# Designing a minibinder against a DUF600 family protein

The target is a DUF600 family protein from Novosphingobium, possibly a single domain of it.

Target sequence: MGSSDSADRQSNYRRIVDIIDEFVESDGKIFSYCMADDGFVSIAVYSEEGDHILRHDMLDKLSDPVLDAWYAEPKGKRWEYFELIINDADFTFDFTYPGEFDPDEGWSDRETRLLEKNLGRKPVDYGSAEGWVYPE

The site spans a strand carrying the target's Phe40 and Val41, a helix from Leu59 to Tyr71, and regions around Trp107 and Trp132. Nothing here was made or assayed: all structures and binding effects are computed.

The 67-residue binder starts as: MEIDVLVDDDDEAARKKVLRRVRRFLKKFAKADPGNDVYRIRYGPGEPYVVVKNPNGLQQFYIRPDR

Structure prediction before any mutation:
Amino acid sequence: MGSSDSADRQSNYRRIVDIIDEFVESDGKIFSYCMADDGFVSIAVYSEEGDHILRHDMLDKLSDPVLDAWYAEPKGKRWEYFELIINDADFTFDFTYPGEFDPDEGWSDRETRLLEKNLGRKPVDYGSAEGWVYPE
Amino acid sequence: MEIDVLVDDDDEAARKKVLRRVRRFLKKFAKADPGNDVYRIRYGPGEPYVVVKNPNGLQQFYIRPDR
């Protein structure tokens, strides 16, 4: 009987999906890659826009919800990262735990591989993040 | 690597805490992603986050304030 803990856990991840649905307007598939550790999180949200992929800056909206979900998991049973696919009304989380990934693959290479796995090889538009992330 | 710390100047204690967390993150990142460097660390007003740019794209991190 995983009653209240199970319901609380489900609501944490539903909250993440609901935030993405509220702020990302896309007819295509949405892919999110989030990794977390004690005190920090990386969040990537991408939408398939026909012949290209659009990256959405969701850091300010998702950082605390994602970290809250991560901290709510029992210590020692926290995921390393998840892949989230939203396709119309359906969504799927795929969690990867310590010991389940290639320790020699760098974090940025992992994000690139997972993006290509989930949305294919298409040009990526980094949107507003490009405007203040990239110095000359 | 360039480090732009855009933290509010009028709270030195908060600035110290944020920088301690950034340094801890950088140690972990250097271990985990030795093939790529952090291109830029940027703290927006009230939002302590880090941007990594590599030849293949962008990766962003949020570093939660010390609580």

Each design is compared with the parent, the best design so far. Swaps refer to the binder and carry forward only when a design becomes the parent.

## Design 1

With R21K, A32H and N36A, predicted affinity rises, making this the parent. In helix 2, the binder's His32 meets the target's Trp107 as alanine did, perhaps covering more of its ring. The other two positions lose only marginal contacts.

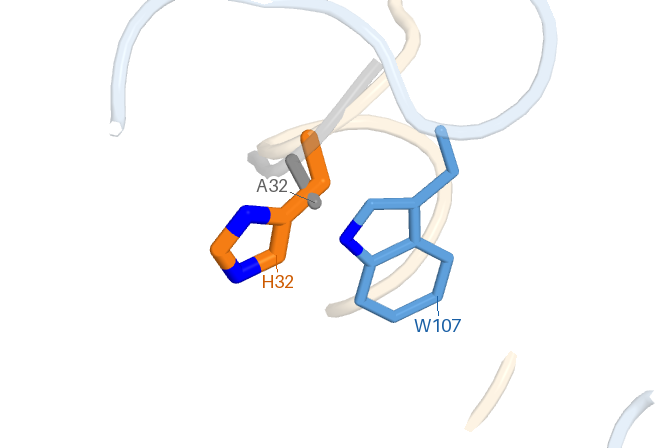
A32H beside the target's Trp107, with the old side chain gray, the new one orange and target residues blue. Here and below, any dashes link polar atoms that lie close in one sampled model; the text counts only contacts that most of the models share.

## Design 2

F25Q, L58I and Y62R make the binder far less likely to bind, by the model. No reliable pose emerges. The parent's Phe25 rests against the target's Phe40, Leu58 against Val133, and Tyr62 against Val41 and Leu59. Two of these hydrophobic contacts now depend on polar side chains.

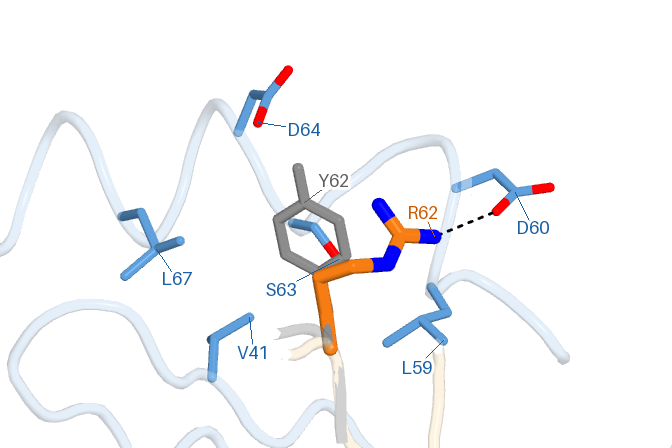
Y62R with the target's Val41, Leu59, Ser63 and Leu67.

## Design 3

After G35D, Y49D and R64Y, predicted affinity falls sharply and placement becomes uncertain. Binder position 35 had no stable contact. However, Tyr49 lay against the target's Leu59 and Trp132, and Arg64 paired with its Asp64 and Asp68. Adding acids while removing a positive charge probably suits this acidic site poorly.

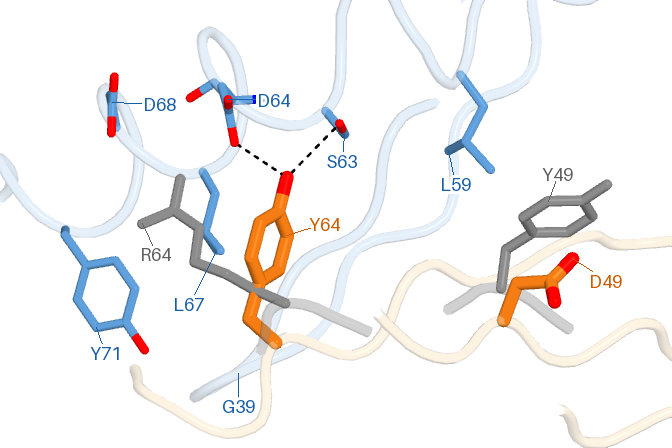
R64Y and Y49D with the target's Leu59, Asp64 and Asp68.

## Design 4

F25Q and D37V give a much weaker modelled interaction, without a dependable pose. The binder's Asp37 had no lasting target contact, so suspicion falls on losing the aromatic pairing between its Phe25 and the target's Phe40.

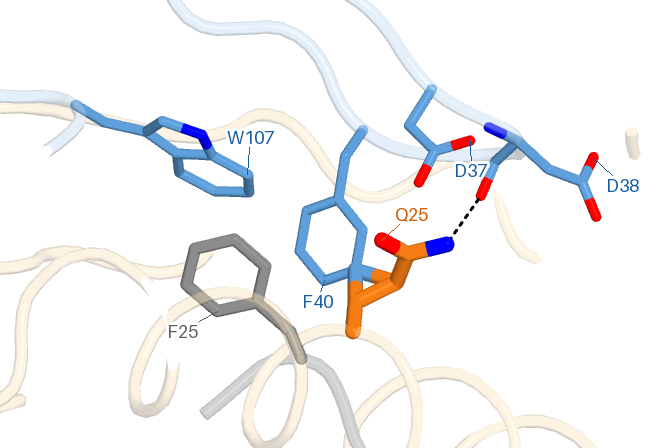
F25Q with the target's Phe40 and Trp107.

## Design 5

With Q60V and Y62R in strand 3, predicted affinity decreases. The binder's Val60 cannot keep glutamine's hydrogen bond to the target's Arg55. Arg62 retains tyrosine's contacts, but the binder's nearby Arg64 loses its salt bridge to the target's Asp68.

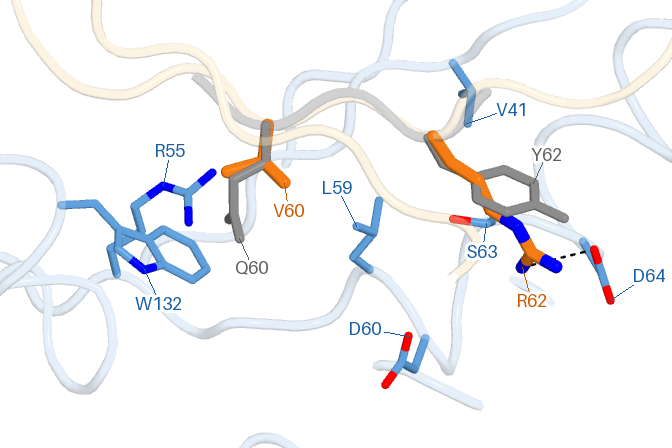
Y62R and Q60V with the target's Val41, Arg55 and Leu59.

## Design 6

Y39F, N56R and Y62L leave predicted affinity about the same. The binder's Leu62 keeps the backbone bond to the target's Val41 but loses tyrosine's side-chain contacts. Phe39 makes no stable contact, and Arg56 trades a bond to the target's Tyr126 for contact with Thr112. Gains and losses may cancel.

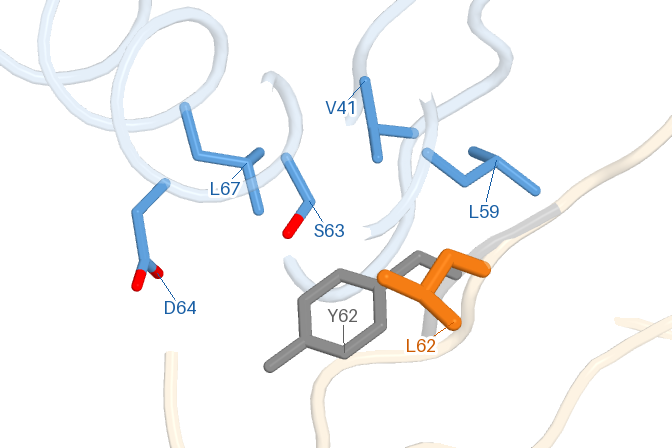
Y62L with the target's Val41, Leu59 and Ser63.

## Design 7

For F25Q with N54T, predicted affinity is far lower, and the model cannot settle on a pose. The binder's Asn54 had hydrogen-bonded to the target's Ser108. F25Q has now accompanied a collapse alongside different swaps, suggesting that the target's Phe40 needs a hydrophobic neighbour.

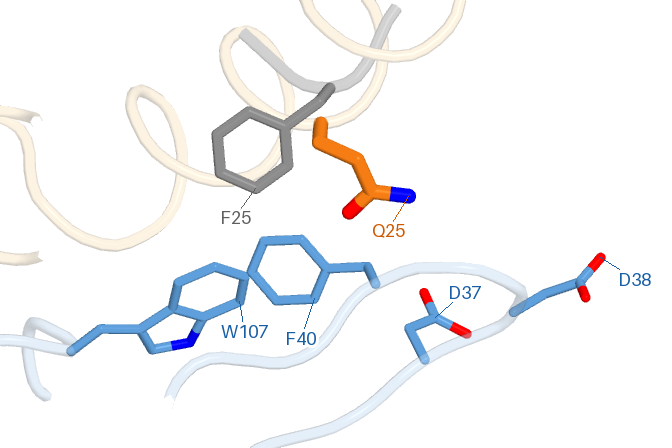
F25Q near the target's Asp37, Phe40 and Trp107.

## Design 8

When R40K joins F61L, the modelled interaction gets much weaker, with no trustworthy pose. The binder's Arg40 touched the target's Trp132 and Pro135, while Phe61 sat among its Phe40, Ser42 and Trp107. Leucine may fill that aromatic pocket poorly.

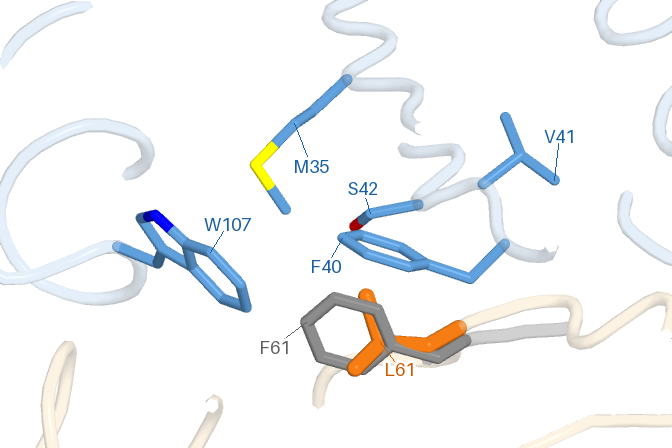
F61L with the target's Phe40, Ser42 and Trp107.

## Design 9

After Y39W and R67H, predicted affinity is essentially unchanged. The larger Trp39 in the binder's first strand reaches the target's Pro135 and Glu136 without evident benefit. Neither residue at binder position 67 holds a contact.

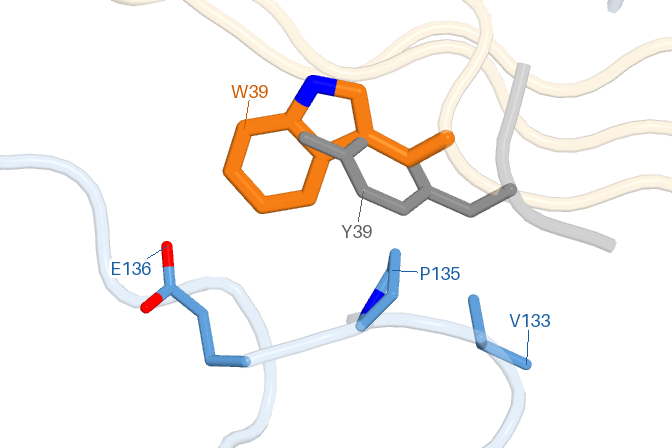
Y39W with the target's Val133, Pro135 and Glu136.

## Design 10

With F29L and Q60V, predicted affinity increases, and both swaps carry forward. The binder's Leu29 maintains contact with the target's Trp107. Val60 gives up the bond to the target's Arg55 but touches Trp132 as well as Leu59, plausibly suiting this hydrophobic patch. Design 5's decline therefore more likely reflects Y62R.

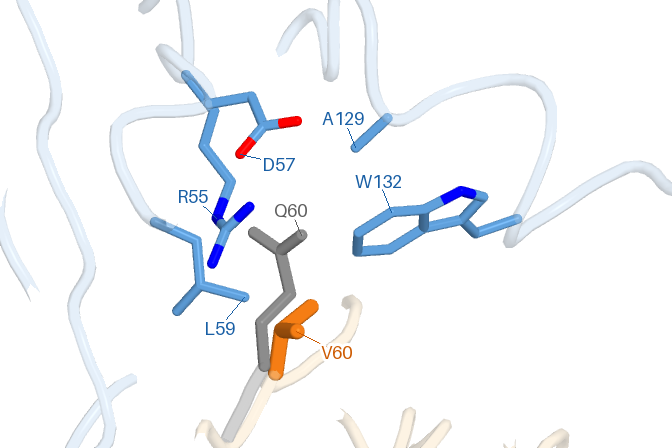
Q60V with the target's Arg55, Leu59 and Trp132.

## Design 11

L29F, Y39R and R64M lower predicted affinity. The binder's Met64 keeps the backbone bond to the target's Gly39 but cannot form salt bridges with Asp64 and Asp68. Arg39 loses tyrosine's contacts with the target's Trp132 and Pro135, while Phe29 still meets Trp107. The individual costs are unclear.

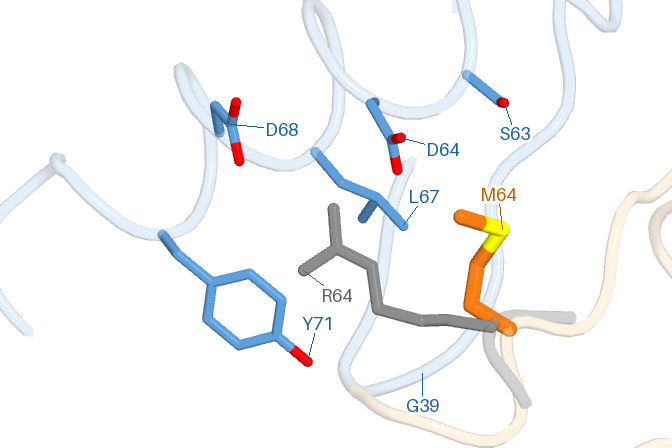
R64M with the target's Gly39, Asp64 and Asp68.

## Design 12

With D33E and F61L, the binder is much less likely to bind, by the model, and its position is unresolved. Its Asp33 had hydrogen-bonded to the target's Ser108, a geometry that longer glutamate may miss. F61L again accompanies a large drop, implicating the lost ring beside the target's Trp107.

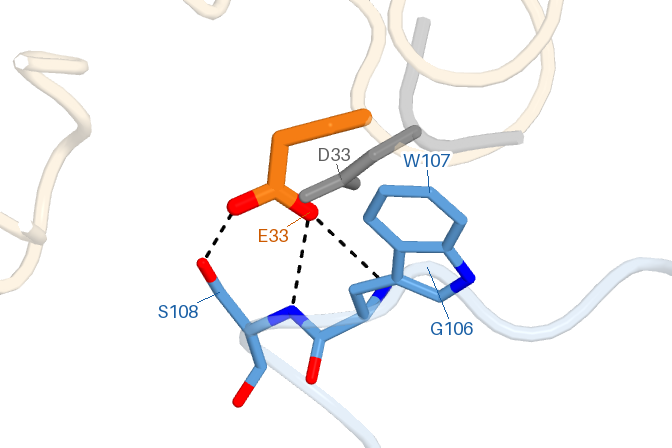
D33E with the target's Gly106, Trp107 and Ser108.

## Design 13

P48A and P55R raise predicted affinity greatly, giving a new parent. Neither proline had a stable target contact, nor does Ala48. The binder's loop residue Arg55 now forms a salt bridge with the target's Asp109. Its Lys21 and Arg24 also pair with the target's Asp38 and Asp37, so better charge matching is a likely explanation.

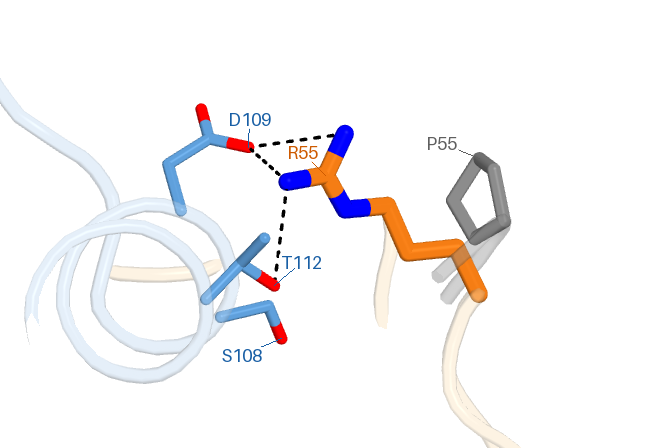
P55R with the target's Ser108, Asp109 and Thr112.

## Design 14

Following R55S and I63F, predicted affinity falls steeply. The binder's short, neutral Ser55 loses the bridge to the target's Asp109 and only grazes Ser108. Phe63 touches the target's Phe40 as isoleucine did, though its bulk may displace the binder's Lys28 from that ring.

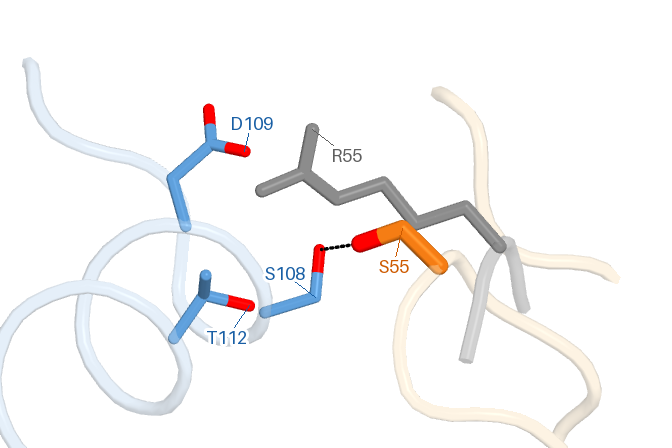
R55S with the target's Ser108, Asp109 and Thr112.

## Design 15

With R24K, D66L and R67M, the modelled interaction gets weaker. Though still positive, the binder's Lys24 loses arginine's bonds to the target's Asp37 and Asp38, perhaps for lack of reach. Near the binder's end, Met67 drops a salt bridge to the target's Asp64, and Leu66 touches Tyr71 without the former hydrogen bond.

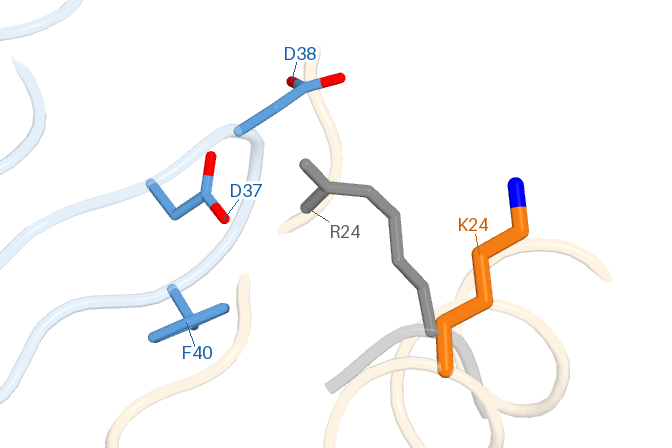
R24K with the target's Asp37, Asp38 and Phe40.

## Design 16

For R42Y and Y49T, predicted affinity is lower. The binder's Tyr42 loses arginine's contacts with the target's Tyr134 and Glu136. The smaller Thr49 still touches the target's Leu59 but no longer Tyr134. Salt bridges from the binder's Lys21 and Arg24 also disappear, which may contribute.

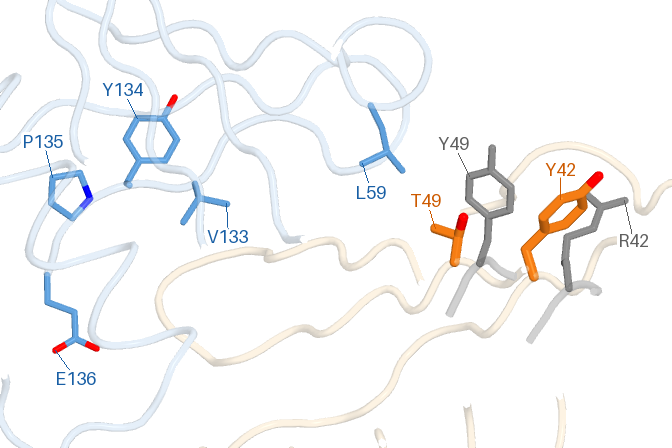
R42Y and Y49T with the target's Leu59, Tyr134 and Glu136.

## Design 17

After H32Q and Y62R, predicted affinity decreases. The pose shifts, and the binder's Gln32 loses a backbone bond to the target's Trp107. Arg62 keeps its backbone bond to the target's Val41 but leaves Asp64 and Leu67. Arginine seems a poor substitute for the ring here, though it never appears alone.

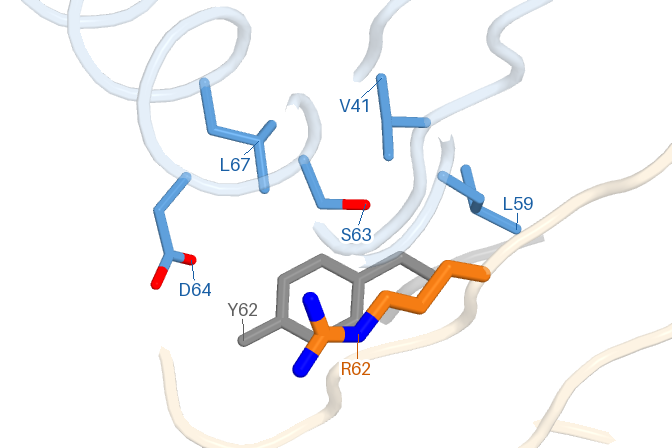
Y62R with the target's Val41, Asp64 and Leu67.

## Design 18

With R42E, L58I and I63V, predicted affinity rises and the swaps are kept. The binder's Ile58 settles against the target's Ala129 and Val133, where leucine only brushed nearby residues. Glu42 and Val63 make fainter contacts than their predecessors, so the bond from binder position 42 to the target's Tyr134 appears dispensable. Improved hydrophobic fit may explain the gain.

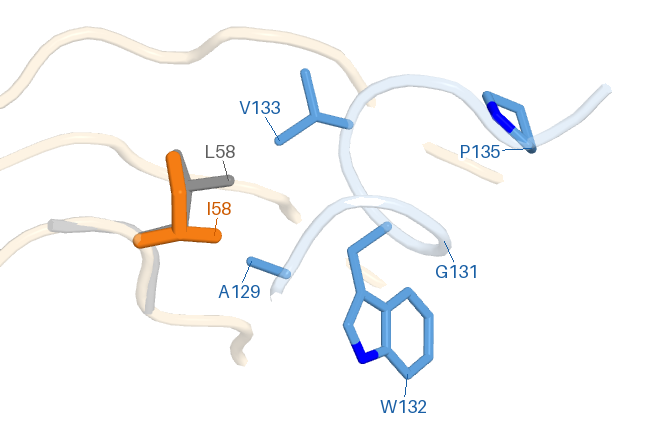
L58I with the target's Ala129, Trp132 and Val133.

## What the target wants

Design 18 is the best overall, with a confidently modelled interface and much higher predicted affinity than the start.

Final sequence: MEIDVLVDDDDEAARKKVLRKVRRFLKKLAKHDPGADVYRIEYGPGEAYVVVKNRNGIQVFYVRPDR

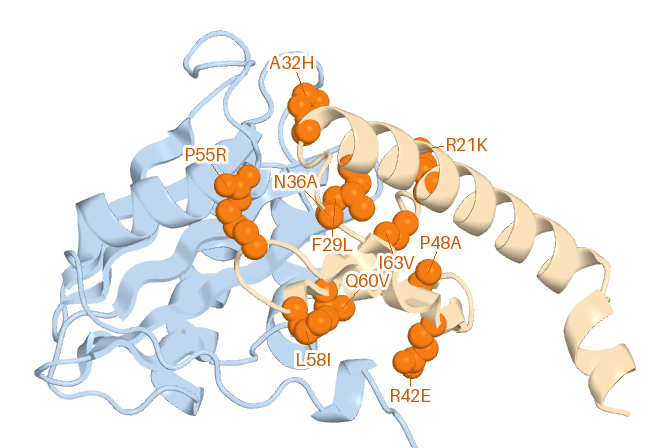
The final complex, with the target pale blue, the binder pale orange and side chains that differ from the start as orange spheres.

The predictions favor a hydrophobic centre, with binder Phe25 and Phe61 around the target's Phe40 and Trp107, and Leu29 and His32 also against Trp107. Binder Tyr49, Ile58 and Val60 cover the patch formed by the target's Leu59, Trp132 and Val133. Binder Tyr62 pairs its backbone with the target's Val41, although leucine is tolerated in one combination.

At the rim, the predictions favor positive charge: binder Lys21, Arg24 and Lys28 facing the target's Asp37 and Asp38, Arg55 facing Asp109, and Arg64 facing Asp64 and Asp68.

They argue against binder glutamine at 25, leucine at 61, arginine at 62, small polar residues at 49, and neutral residues at 55 or 64. Because swaps always come in groups, each preference remains an inference.